Engineer: The target is a DNA-packaging protein from Lachnospiraceae: MDGRIIERLKKRVGTRNDEEINELAMSCVRELENTGVYGDPATDALYYQAMVLYCKANFGYDENTERFQTAFEKLRDSMALSGDYAKEKKNGNGGTDLGENL

The starting minibinder is: SEEEREKAIEVLEKAIEVLEKNPGISLRLAKAYFESLVLDILAGSPEARRELEKFAAAKDVKEFRRMVEEKLKRVS

Predicted complex (target, then binder):
Amino acid sequence: MDGRIIERLKKRVGTRNDEEINELAMSCVRELENTGVYGDPATDALYYQAMVLYCKANFGYDENTERFQTAFEKLRDSMALSGDYAKEKKNGNGGTDLGENL
Amino acid sequence: SEEEREKAIEVLEKAIEVLEKNPGISLRLAKAYFESLVLDILAGSPEARRELEKFAAAKDVKEFRRMVEEKLKRVS
């Protein structure tokens, strides 16, 4: 994970623990990829925000951890449904961004 | 605190009104993003506060919409 992203995440989460934030960030990448969401936290604002929420939810002692987890899941699912964050398009995986409530 | 809460709620309400009247933006993505910012602000994030203040500084609906589109736009 890019060290500049780790430093930004540490500031957003409020910790000095490089190793823990790096482990959480890598876990977040796997969680996002498991739902078909790919991106770059250095250039994709929503991808970065999802990573911030994941780290806050899983860092473990904030009274808002459940709210952060819920927000992460909503953002992840919205990104997945949009189709804009899919891995390279080779199979006509055309997402439709209709903006309808489900 | 209470002042930060009031400011965050005001911007969220404005954002919802603008987004509902301008359906050319992915409403689901934008709503999820702004809700996450408000949560960050309420949890004490100065970075989230600064981000939301940029949107609050928009002069009109067109500028606000442009700023949202830029934020949701992928760079690469």

Analyst: All structures and binding effects here are computed, not measured.

Engineer: The binder's Ala32 rests against the target's Leu75. Would Ala32Gly tighten or loosen the grip?

Analyst: Loosen it, by prediction, and no reliable binding arrangement emerges. Glycine removes the methyl group that meets the leucine and may also weaken the binder's second helix.

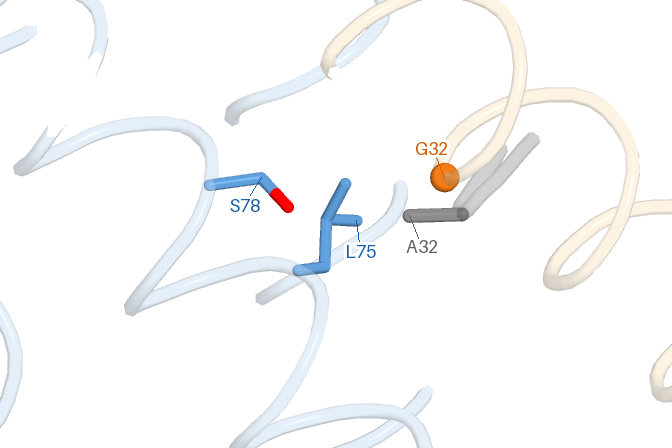
Ala32Gly near target Leu75 and Ser78, with the old side chain gray, the new one orange and target residues blue. The close-ups each come from a single predicted structure, whose polar contacts are dashed; the text goes by what most predictions agree on, which may be fewer bonds.

Engineer: On that helix, Leu39 touches the target's Arg67 and Phe68. Quick sanity check on Leu39Met: gain, loss, or wash?

Analyst: A predicted wash. Methionine meets the target's Ala71 instead, perhaps trading one nonpolar contact for another. The starting design remains the incumbent.

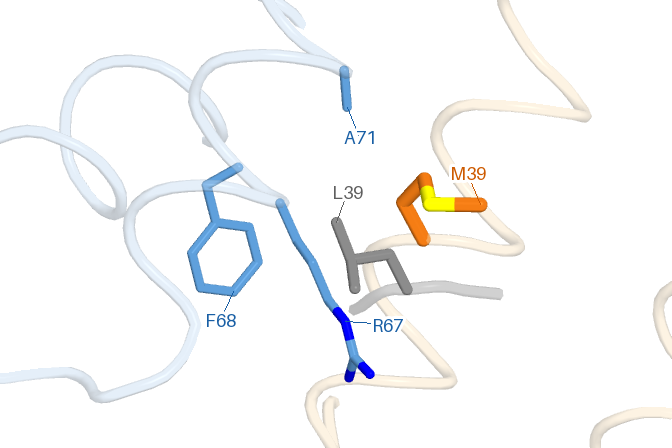
Leu39Met near target Arg67, Phe68 and Ala71.

Engineer: Binder Leu29 sits against target Leu46, Ser78 and Met79. Is binding preserved in the Leu29Met variant?

Analyst: No, it's predicted to drop, and the placement becomes uncertain. This largely greasy patch may suit branched leucine better than a longer, more flexible chain.

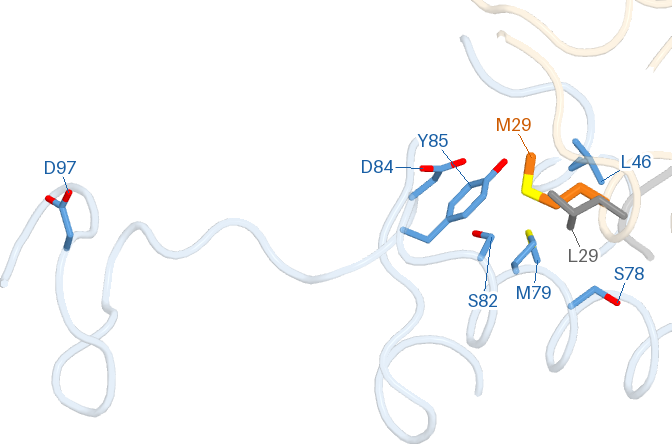
Leu29Met near target Leu46, Ser78 and Met79.

Engineer: Besides Leu39 on target Arg67 and Phe68, the binder's loop residue Ser45 grazes target Arg12 and Lys56. Would Leu39Val + Ser45Thr be a stronger or a weaker candidate?

Analyst: Neither; it seems equivalent in the predictions. Valine keeps both partners and adds target Ala71, while threonine hydrogen-bonds to Lys56. Extra contacts need not bring a gain, and neither swap is kept.

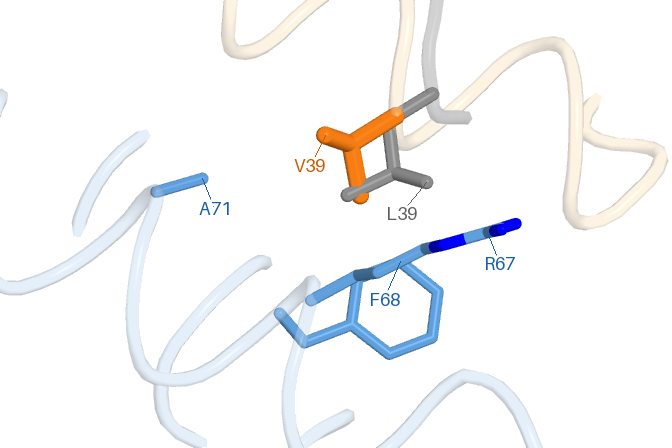
Leu39Val near target Arg67, Phe68 and Ala71.

Engineer: At that same contact with target Arg67 and Phe68, would Leu39Ile tighten or loosen the grip?

Analyst: Tighten it, the predictions say, so this becomes the incumbent. Isoleucine touches the same pair. Elsewhere, the backbone of binder Val75 gains a hydrogen bond to target Asp44, and binder Asp40 loses one to target Gln49. Combining valine's branching with leucine's size may fit better, though the contacts don't establish that.

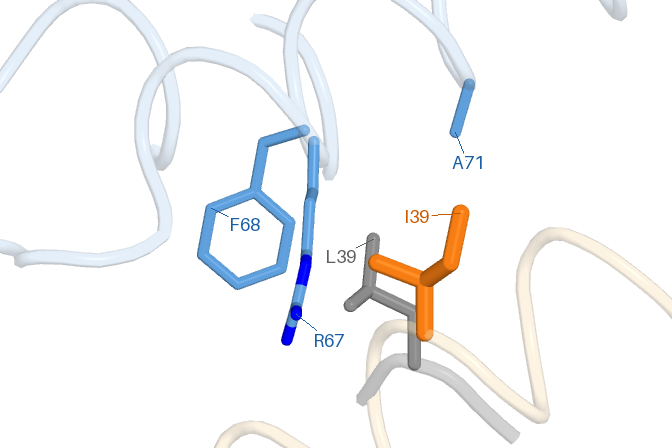
Leu39Ile near target Arg67, Phe68 and Ala71.

Engineer: Binder Arg28 leans on target Ser78 and Leu81, next to Leu29 on Leu46, Ser78 and Met79. Is Arg28Leu + Leu29His a gain, loss, or wash?

Analyst: A large predicted loss, with no dependable docking. Polar histidine may suit the greasy patch poorly, but losing the arginine could matter too.

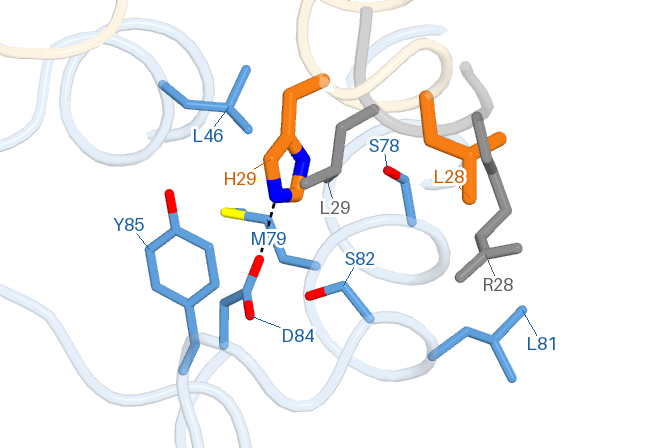
Arg28Leu + Leu29His near target Leu46, Ser78, Met79 and Leu81.

Engineer: In the binder's fourth helix, Lys71 touches target Ala45. Is binding preserved with Lys71Glu?

Analyst: No, it's predicted to fall sharply, leaving the complex ill-defined. The reversed charge may be repelled by the target's neighbouring Asp44, though that is only an inference.

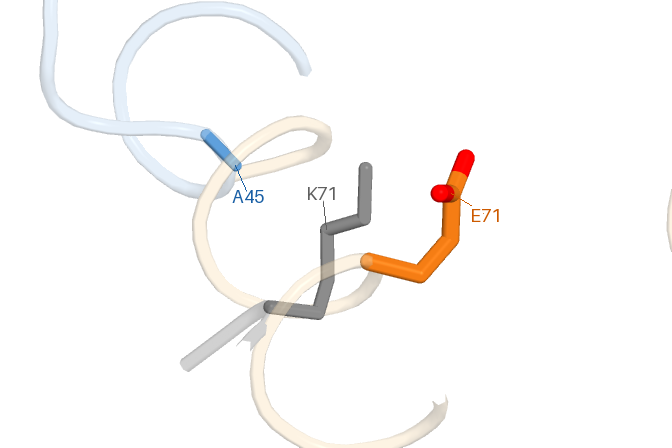
Lys71Glu, laid onto the earlier design's pose, beside target Ala45.

Engineer: With binder Arg28 on target Ser78 and Leu81, and Ala32 on Leu75, would Arg28Asn + Ala32Asp make a stronger or a weaker candidate?

Analyst: Much weaker, it seems, with no credible modelled fit. Burying aspartate's charge against a leucine is probably costly, but the two swaps can't be judged separately.

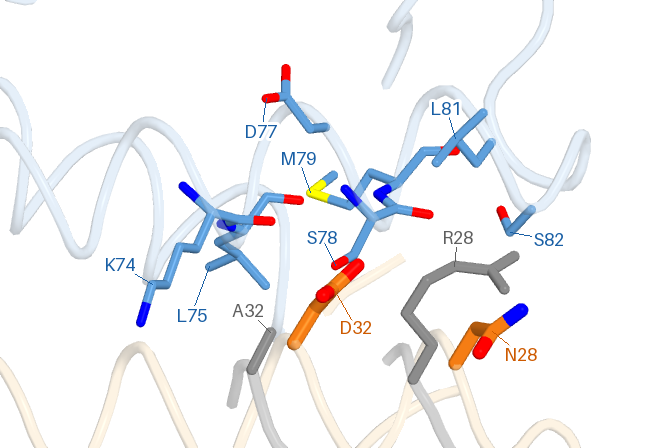
Arg28Asn + Ala32Asp, laid onto the earlier design's pose, near target Leu75, Ser78 and Leu81.

Engineer: The binder's loop residue Ala43 touches target Asn64 and Phe68. Its Arg74 forms a salt bridge with target Asp44, lies against Tyr85, and hydrogen-bonds to the backbones of Tyr38 and Asp84. Would Ala43Val + Arg74Tyr tighten or loosen the grip?

Analyst: Loosen it greatly, by prediction, and the binder finds no convincing position. Tyrosine cannot supply the positive charge, and valine may crowd the loop. Either could be responsible.

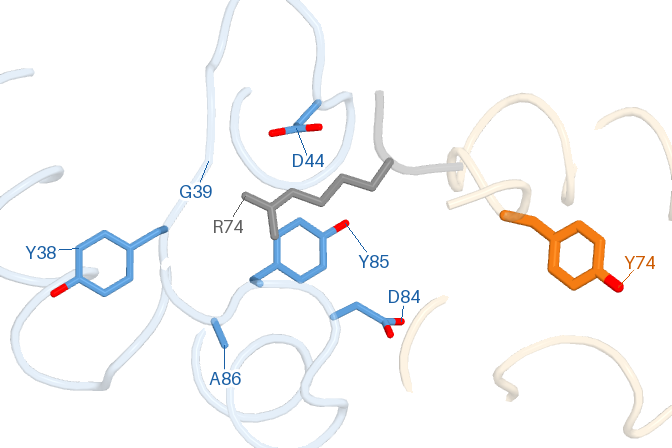
Arg74Tyr, laid onto the earlier design's pose, near target Tyr38, Asp44, Asp84 and Tyr85.

Engineer: And Arg74Lys alone, amid those same arginine contacts: gain, loss, or wash?

Analyst: A computed wash, so the incumbent stays. Lysine keeps target Asp84 and Tyr85 but drops Tyr38 and the Asp44 salt bridge. Binder Val75 loses its hydrogen bond to Asp44, while binder Asp40 regains its bond to target Gln49. That particular salt bridge appears dispensable.

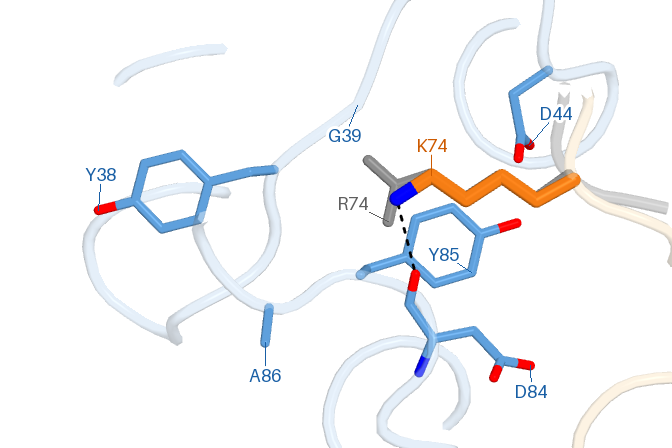
Arg74Lys near target Tyr38, Asp44, Asp84 and Tyr85.

Engineer: Binder Ala43 meets target Asn64 and Phe68, and binder Leu72 meets Leu46. Is binding preserved in Ala43Leu + Leu72Ile?

Analyst: No, it's expected to weaken, and the docking is unclear. Both variants that enlarge Ala43 lose ground, which suggests limited room, but each carries a second swap.

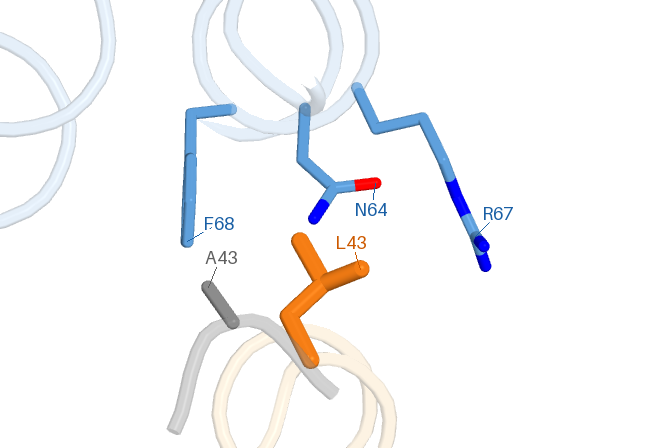
Ala43Leu near target Asn64, Arg67 and Phe68.

Engineer: Phe55, in the binder's third helix, has no lasting contact with the target. Would Phe55Leu be a stronger or a weaker candidate?

Analyst: Much stronger in the predictions, and it becomes the incumbent. Leucine makes no steady contact either. However, binder Val18 now reaches target Leu46, and binder Tyr33 reaches Ala45. Binder Ser36 bonds to target Gln49 through its backbone instead of its side chain and leaves Leu53, while binder Glu47 leaves Arg12. The smaller residue may let the binder's helices settle differently against the target.

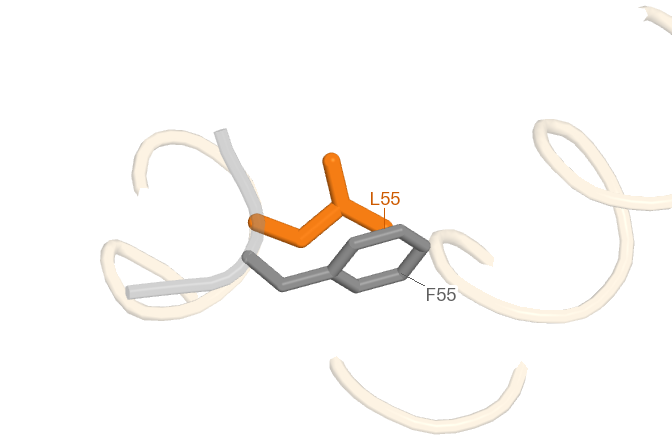
Phe55Leu, with the old binder laid onto the new pose and no target residue close enough to draw.

Engineer: In this incumbent, Asp40 forms salt bridges with target Arg12 and Lys56 and hydrogen-bonds to Gln49. Val18, in the first helix, touches target Leu46. Would Val18Thr + Asp40Met tighten or loosen the grip?

Analyst: Loosen it severely, as modelled, with no trustworthy placement. Methionine cannot pair with those positive charges, and threonine puts a hydroxyl at a greasy contact. Both plausibly contribute.

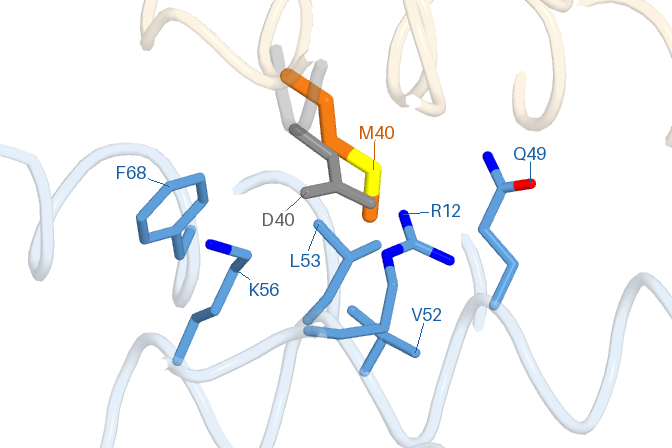
Asp40Met near target Arg12, Gln49 and Lys56.

Engineer: On the second helix, binder Tyr33 covers target Ala45, Leu46 and Gln49. Tyr33Leu: gain, loss, or wash?

Analyst: A large predicted loss. Leucine keeps Leu46 and Gln49 but misses Ala45, although binder Ala43 picks up target Asn64. The broad ring probably fills this surface in a way leucine cannot.

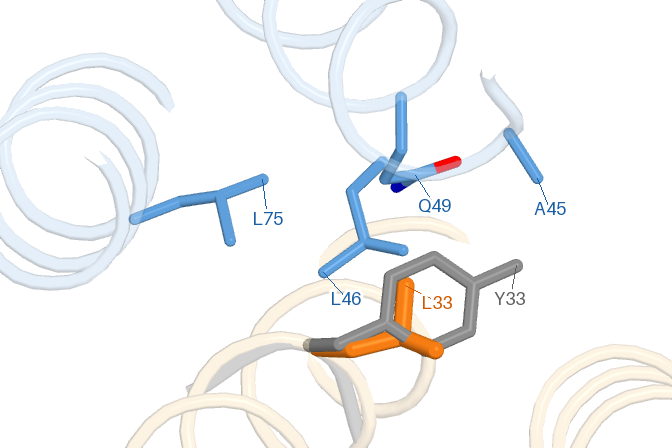
Tyr33Leu near target Ala45, Leu46 and Gln49.

Engineer: Back to binder Asp40, paired with target Arg12, Lys56 and Gln49. Is binding preserved with Asp40Glu?

Analyst: No, it's predicted to be greatly reduced. Glutamate keeps all three partners, but the binder shifts, undoing the contact changes that came with Phe55Leu, including Val18 on target Leu46 and Tyr33 on Ala45. With this binder's adjoining loop, the extra length may be accommodated only by moving the binder.

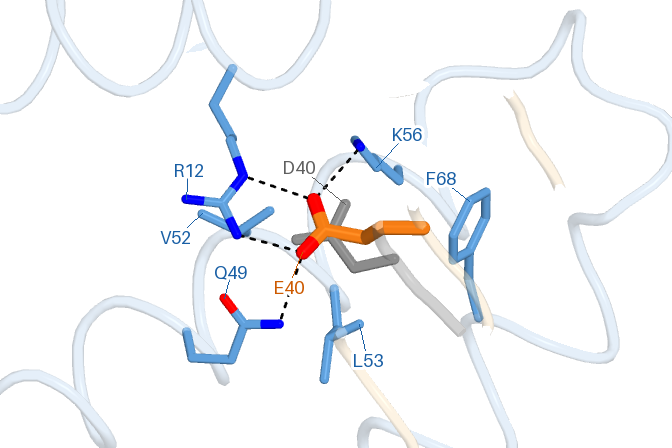
Asp40Glu near target Arg12, Gln49 and Lys56.

Engineer: In that loop, binder Gly44 has no consistent target contact. Changing it along with Asp40, which holds those same three partners, would Asp40Glu + Gly44His be a stronger or a weaker candidate?

Analyst: Stronger, the predictions suggest, making it the incumbent. Glutamate keeps its salt bridges and hydrogen bond, and now also nestles against target Val52, Leu53 and Lys56. Binder Ser36 regains its side-chain bond to target Gln49. Histidine only brushes target Asp62, Glu63 and Asn64, yet adding it turns Asp40Glu from a loss into a gain. It may reshape the loop so that glutamate fits; its effect alone is unknown.

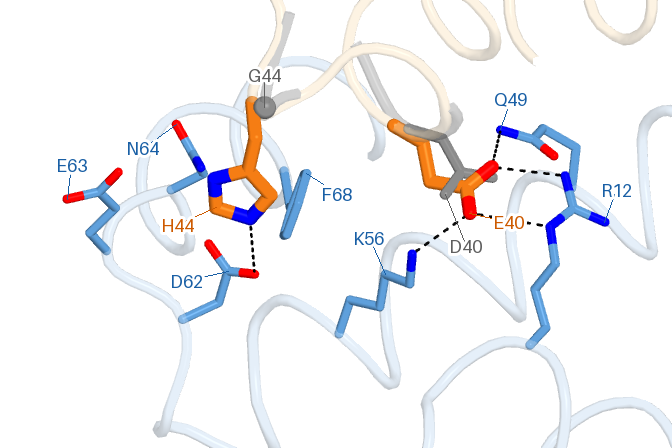
Asp40Glu + Gly44His near target Arg12, Gln49, Lys56, Asp62, Glu63 and Asn64.

Engineer: Which design is best overall?

Analyst: The one carrying Leu39Ile + Asp40Glu + Gly44His + Phe55Leu, predicted to be far better than the start and confidently placed: SEEEREKAIEVLEKAIEVLEKNPGISLRLAKAYFESLVIEILAHSPEARRELEKLAAAKDVKEFRRMVEEKLKRVS

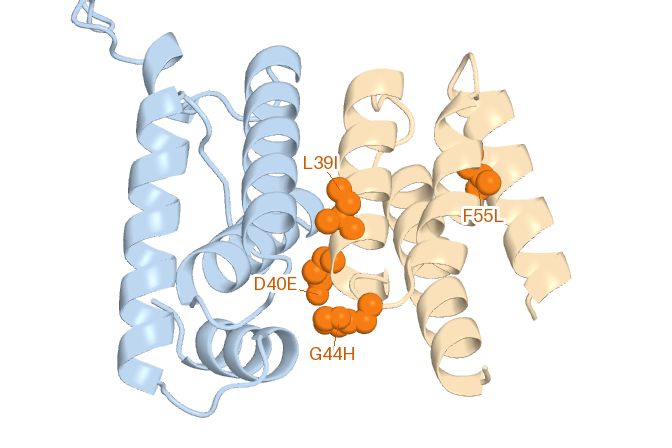
The final complex, with the target pale blue, the binder pale orange and the changed side chains as orange spheres.

Engineer: What does this target want from a binder?

Analyst: The predictions favor an interface carried mainly by the binder's second helix. It needs branched Leu29 on target Leu46 and Met79, small Ala32 on Leu75, broad Tyr33 across Ala45, Leu46 and Gln49, and Ser36 hydrogen-bonded to Gln49. Binder position 39 tolerates several nonpolar residues, with isoleucine best against target Arg67, Phe68 and Ala71. An acid at binder position 40 pairs with target Arg12 and Lys56, and Glu35 adds a salt bridge to the target's Lys74. Behind the interface, the binder does better with leucine than phenylalanine at 55.

The predictions argue against glycine at binder position 32, methionine at 29, leucine at 33, glutamate at 71, and glutamate at 40 without His44. Less certainly, since the evidence comes from paired swaps, they favor keeping Arg28, keeping position 43 small, and avoiding polar side chains at 18, 29 and 32.